Student: What is the target?

Tutor: KhpA, an RNA-binding protein from a Candidatus Beckwithbacteria bacterium, possibly just one domain of it. The site spans a helix, neighbouring strands and their loops.

Student: Here is the target sequence: MQELLHYILEGIVDHPEDIEIRGNESEFGFINLEVKVNPEDMGKVIGKRGQTIGAIRKLLRVKAIKLGKRFQLTLLDEQQKD

And the starting antibody Fv: VH: QVQLVQSGPEVKKPGTSMKISCKASGFTFTNYSIQWVRQARGQRLEWIGWINTYDGDTNYAQKFQERVTITRDMSTSTAYMELSSLRSEDTAVYYCAAEDNTLPGLLYWGQGTLVTVSS VL: DIQMTQSPSSLSASVGDRVTITCRASQSVGKLLNWYQQKPGRAPKLLIYAASRLGSGVPSRFSGSGSGTDFTLTISSLQPEDFATYYCQQGMLLSGTFGQGTKLEIK

How do we read the comparisons?

Tutor: All structures and binding changes are predictions, not measurements. Each mutant is compared with the parent sequence, the best so far. H: and L: mark the antibody's heavy and light chains, numbered sequentially; unprefixed residues are the target's.

Student: How would H:Asp55Glu/H:Leu103Tyr/L:Met92Phe fare against the parent sequence?

Tutor: Likely worse. These substitutions enlarge side chains in CDR-H2, CDR-H3 and CDR-L3, but neither parent nor mutant docks reliably, so contacts cannot say why.

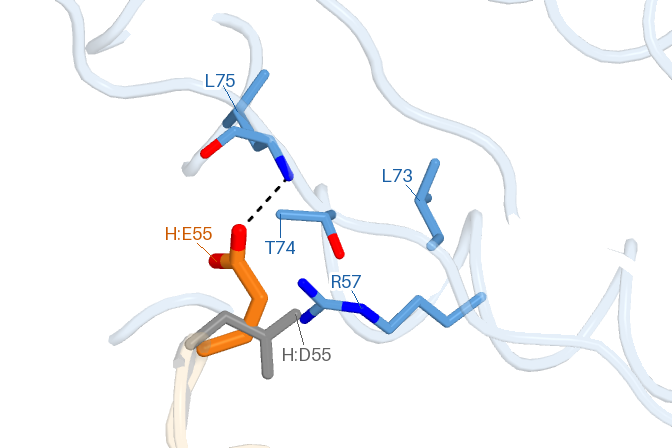
H:Asp55Glu near Arg57 and Thr74, with the old side chain gray, the new orange and target residues blue. Only one of the repeated predictions is pictured each time, with dashes for its possible hydrogen bonds; the text follows the consensus of the predictions, so the two can differ.

Student: Would H:Ser33His/L:Arg53Tyr/L:Leu93Arg hurt binding?

Tutor: Yes, it's predicted to. Rings enter CDR-H1 and CDR-L2 and a positive charge enters CDR-L3, with no settled binding mode.

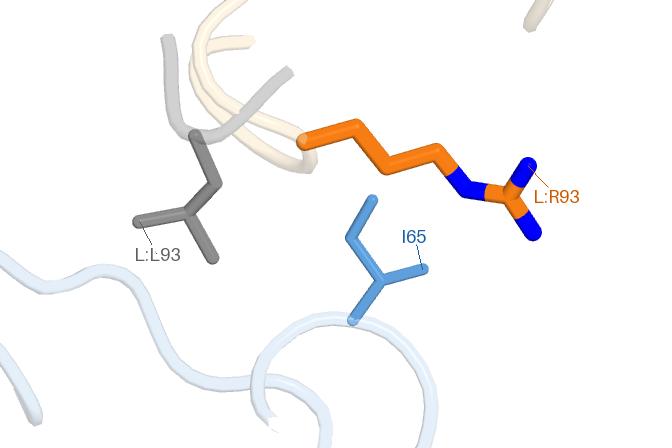
L:Leu93Arg near Ile65.

Student: Is the effect of H:Tyr54Glu/L:Ala50Ser on affinity positive, negative or null?

Tutor: Negative, as modelled. Both CDR-H2 and CDR-L2 become more polar, and the antibody's placement stays uncertain.

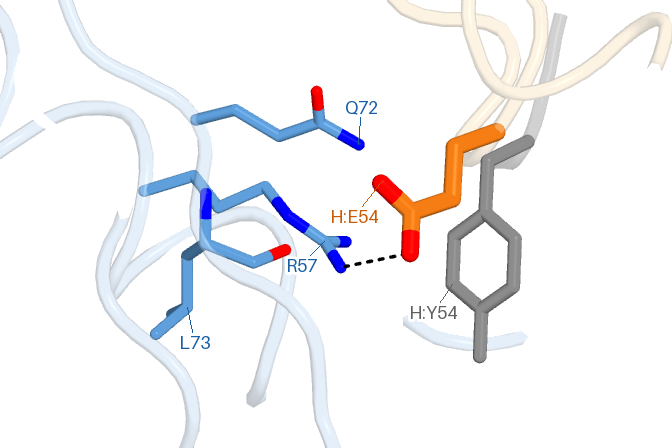
H:Tyr54Glu near Arg57, Gln72 and Leu73.

Student: Were the binder to carry H:Ser33Met/H:Tyr54Phe/L:Arg53His, how would it fare?

Tutor: Likely worse. It sheds two hydroxyls and arginine's firm charge, without gaining a dependable interface.

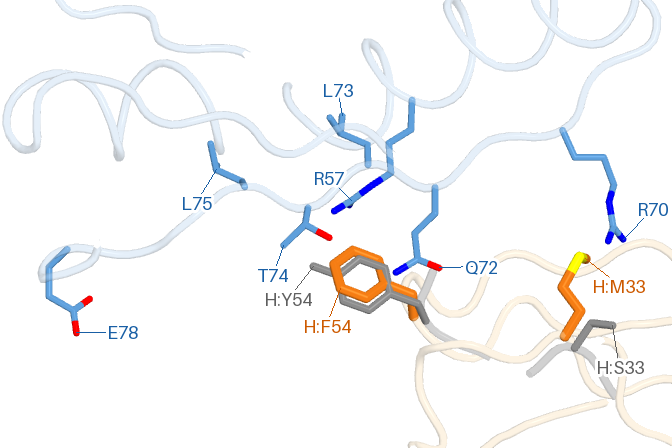
H:Tyr54Phe/H:Ser33Met near Arg57, Arg70 and Gln72.

Student: Would H:Thr30Ser/L:Met92Leu/L:Leu93Phe weaken binding?

Tutor: Yes, that's the prediction. CDR-H1 loses a methyl group and CDR-L3 is reshaped but stays hydrophobic. Docking remains unresolved.

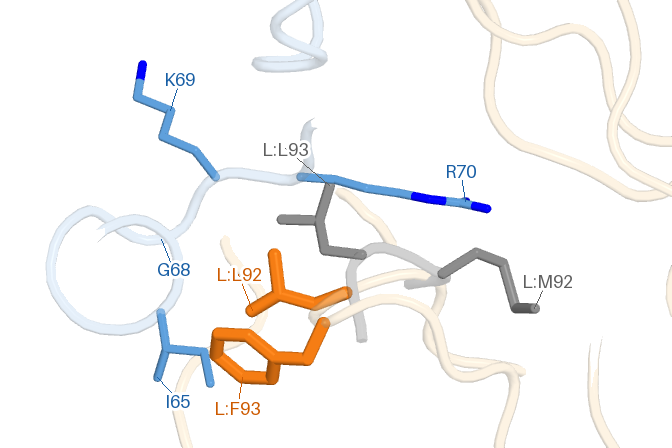
L:Leu93Phe/L:Met92Leu near Ile65, Gly68 and Arg70.

Student: Which way does H:Tyr54Phe/H:Asn101Glu/L:Leu93Phe move affinity?

Tutor: Down, by prediction. Both phenylalanines recur, now with an added acid in CDR-H3, and no trustworthy contacts explain the loss.

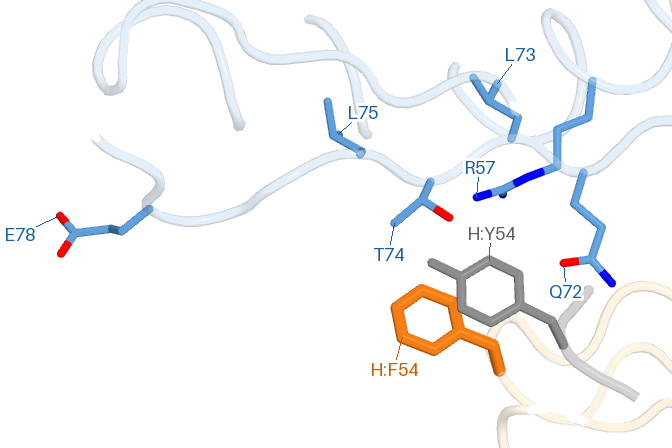
H:Tyr54Phe near Arg57, Gln72 and Thr74.

Student: How would H:Asn52Tyr/H:Pro104Leu/L:Leu32Trp compare?

Tutor: Likely below the parent. It adds bulk to three loops and removes proline's backbone constraint from CDR-H3, leaving the orientation unclear.

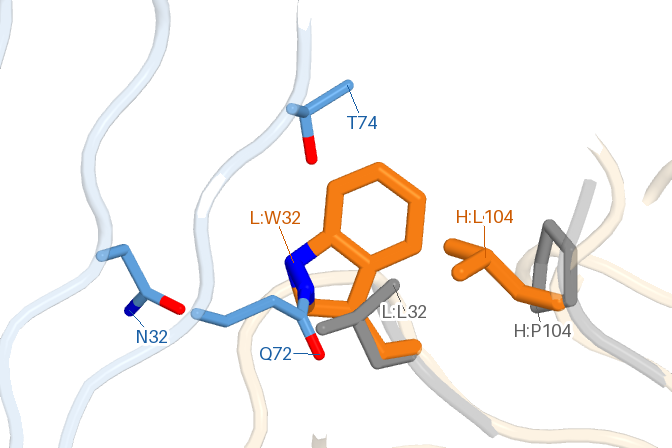
L:Leu32Trp/H:Pro104Leu near Asn32, Gln72 and Thr74.

Student: Would L:Leu32Phe alone hurt?

Tutor: Yes, it's expected to. Here the loss belongs to one substitution, a ring replacing a branched side chain in CDR-L1, though the structural cause is unknown.

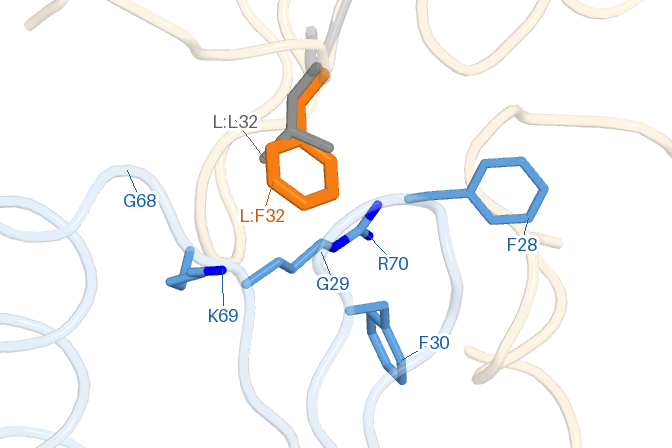
L:Leu32Phe near Phe28, Phe30 and Arg70.

Student: Is L:Met92Lys positive, negative or null?

Tutor: Negative in the prediction. This CDR-L3 position may prefer a nonpolar side chain to a charge, but without a reliable complex that is a guess.

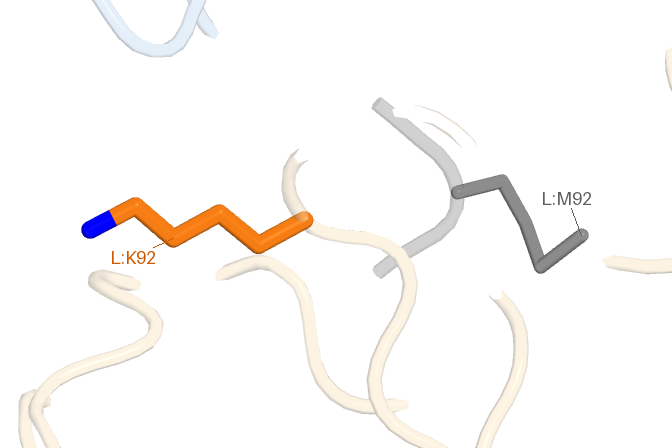
L:Met92Lys, with no target residue close enough to draw.

Student: How would the binder fare with H:Asn101Phe/L:Leu32Asn?

Tutor: Likely worse. CDR-H3 trades an amide for a hydrophobic group and CDR-L1 does the reverse. No clear interface emerges.

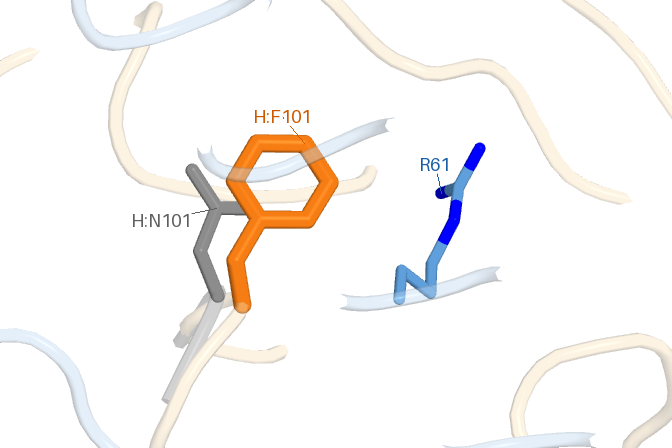
H:Asn101Phe near Arg61.

Student: Would H:Ser33Asp/H:Tyr54Asp/L:Ala50Phe harm binding?

Tutor: Yes, according to the prediction. Acids can pair with arginines, but these two, alongside a bulkier CDR-L2, establish no convincing fit.

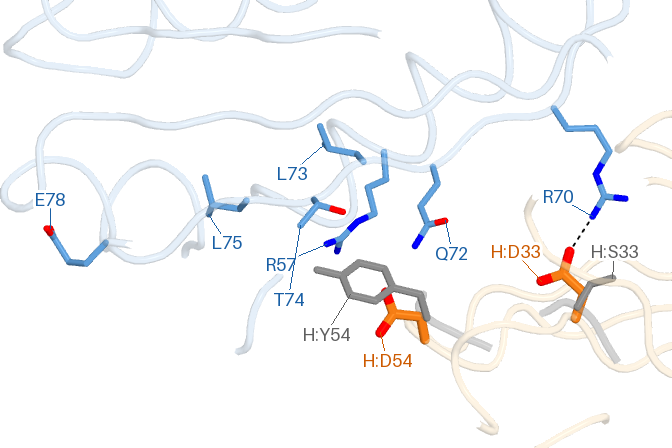
H:Tyr54Asp/H:Ser33Asp near Arg57, Arg70 and Gln72.

Student: What is the effect of H:Tyr54Leu/H:Asp55Ile/L:Arg53Asn?

Tutor: Negative, as computed. Two charges go and CDR-H2 becomes greasier, with the antibody still not firmly placed.

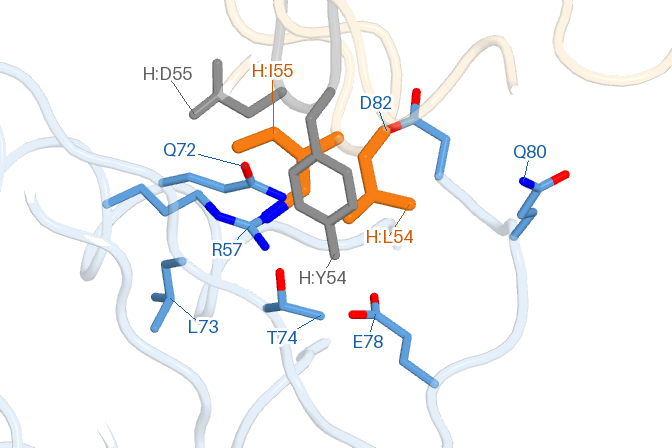
H:Tyr54Leu/H:Asp55Ile near Arg57, Gln72 and Thr74.

Student: And how would H:Tyr54Thr/L:Met92Asp fare?

Tutor: Likely worse. CDR-H2 loses a ring and CDR-L3 gains a charge. Docking is too uncertain to blame either, and the starting sequence remains the parent.

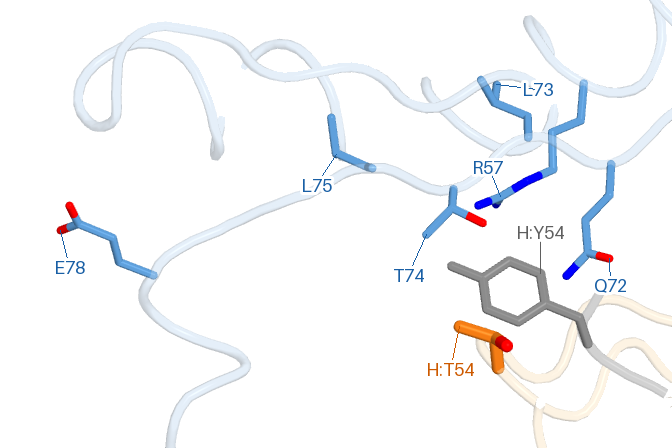
H:Tyr54Thr near Arg57, Gln72 and Thr74.

Student: Would L:Leu93Thr hurt?

Tutor: No, it should help, and this mutant becomes the parent sequence. A credible complex now appears, with L:Thr93 in CDR-L3 just grazing Ile65 and Arg70. Such light contact hardly explains the gain. Perhaps a smaller, polar side chain suits the interface's edge, letting the neighbouring residues settle.

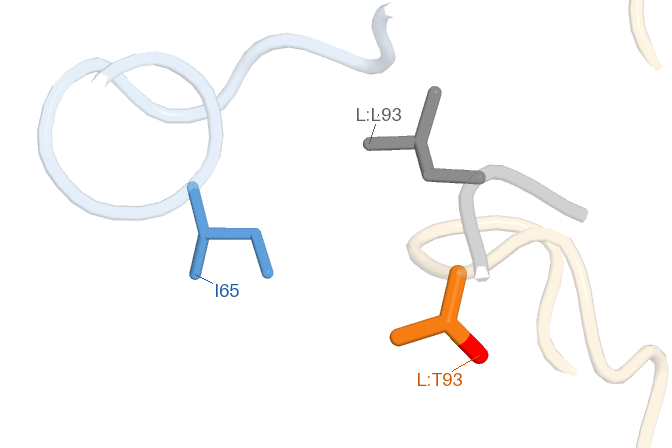
L:Leu93Thr near Ile65.

Student: Is L:Ala50Lys positive, negative or null?

Tutor: Strongly negative, by prediction. In the parent, L:Ala50 of CDR-L2 rests against Phe28; with lysine, the defined binding mode is lost. A long, charged side chain probably cannot fit where a methyl group meets that ring.

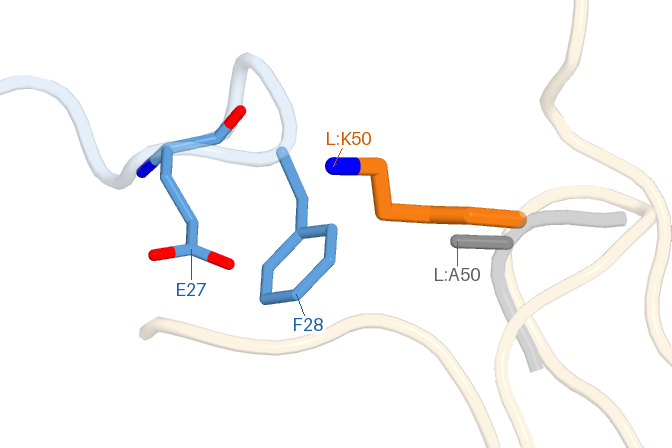
L:Ala50Lys near Glu27 and Phe28.

Student: Were the binder to carry L:Gly30Phe/L:Leu32Phe, how would it do?

Tutor: Likely far worse. In the parent's CDR-L1, L:Gly30 has no consistent partner, while L:Leu32 lies against the target's Phe30. The mutant no longer docks reliably. L:Leu32Phe was unfavorable alone earlier, so I suspect it, but this pair cannot settle that.

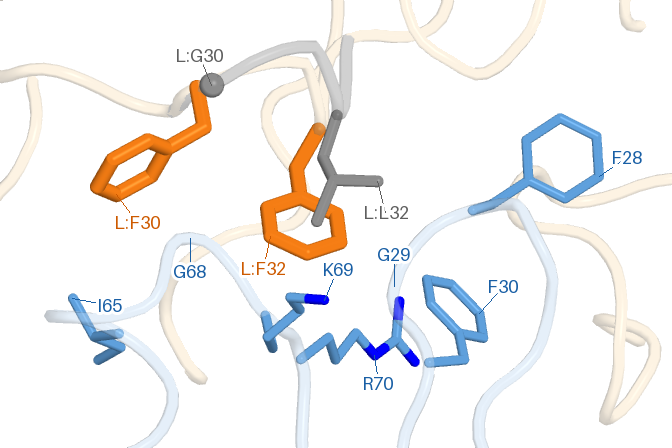
L:Leu32Phe/L:Gly30Phe near Phe28, Phe30 and Gly68.

Student: Would H:Leu103Lys/L:Gly30Phe/L:Met92Leu hurt binding?

Tutor: No, it should help greatly, and it becomes the parent sequence. L:Phe30 reaches Leu67 and Gly68, where glycine had no steady contact. L:Leu92 keeps methionine's contacts with Ile65 and Gly68. H:Lys103 leans on Phe28 as leucine did, presumably through its hydrocarbon stem.

The new ring plausibly covers exposed nonpolar surface at the helix's end, but no substitution here is tested alone. The predicted gain comes despite losing H:Asn101's hydrogen bond to Gln72 and L:Leu32's contact with the target's Phe30.

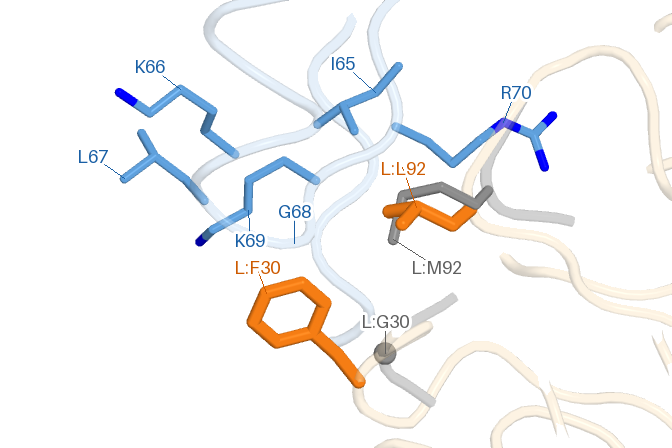
L:Met92Leu/L:Gly30Phe near Ile65, Leu67 and Gly68.

Student: What effect does H:Tyr54Thr/L:Thr93Gln have on affinity?

Tutor: Positive, as modelled, so both are kept. H:Tyr54 touched Thr74, Leu76 and Gln80, whereas threonine retains only Thr74. L:Thr93 sat against Ile65 in this parent, and glutamine merely brushes it. The contacts shrink, so they don't explain the improvement. H:Tyr54Thr also appeared in an earlier losing mutant, a reminder that the accompanying sequence matters.

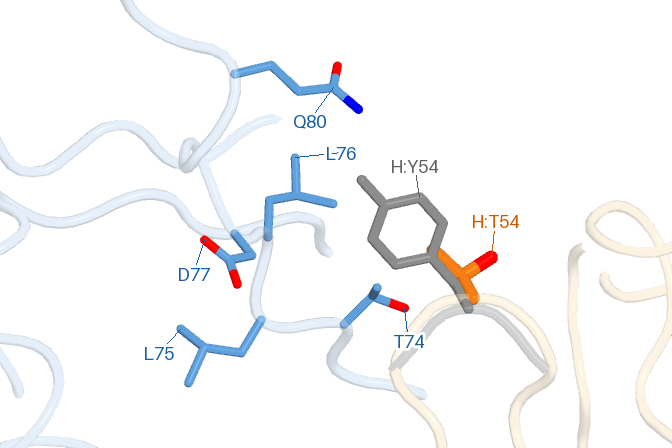
H:Tyr54Thr near Thr74, Leu76 and Gln80.

Student: Which design is best overall?

Tutor: That last mutant, with H:Tyr54Thr/H:Leu103Lys/L:Gly30Phe/L:Met92Leu/L:Leu93Gln relative to the start. It is predicted to bind far better, with a well-defined interface.

Its sequence: VH: QVQLVQSGPEVKKPGTSMKISCKASGFTFTNYSIQWVRQARGQRLEWIGWINTTDGDTNYAQKFQERVTITRDMSTSTAYMELSSLRSEDTAVYYCAAEDNTKPGLLYWGQGTLVTVSS VL: DIQMTQSPSSLSASVGDRVTITCRASQSVFKLLNWYQQKPGRAPKLLIYAASRLGSGVPSRFSGSGSGTDFTLTISSLQPEDFATYYCQQGLQLSGTFGQGTKLEIK

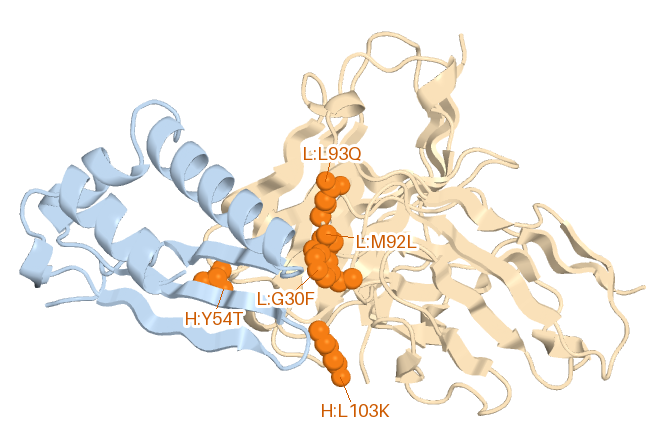
The final complex, with the target pale blue, the binder pale orange and side chains that differ from the start as orange spheres.

Student: So what does this target want from a binder?

Tutor: The predictions favor nonpolar cover on two patches. H:Lys103, H:Pro104, L:Tyr49, L:Ala50 and L:Arg53 surround Phe28, with the proline also meeting the target's Phe30. Around the helix, aromatic L:Phe30 covers Leu67 and Gly68, aliphatic L:Leu92 meets Ile65, Gly68 and Lys69, and L:Leu94 lies along Arg61.

They also favor complementary charges: H:Asp55 and H:Asp57 form salt bridges with Arg57, H:Glu99 with Arg70, and L:Arg53 with Glu27. Along the strands, H:Trp50 rests on Gln72 and H:Asn52 hydrogen-bonds to Thr74, while the backbones of H:Asn101, H:Thr102 and L:Gly91 bond to Asn32, Ser26 and Arg70, respectively. Most of these contacts are inherited from the starting sequence and not tested individually.

Neutral polar side chains appear to suit H:54 and L:93. The predictions argue most clearly against lysine at L:50, and also against phenylalanine at L:32 and, more tentatively, a charge at L:92.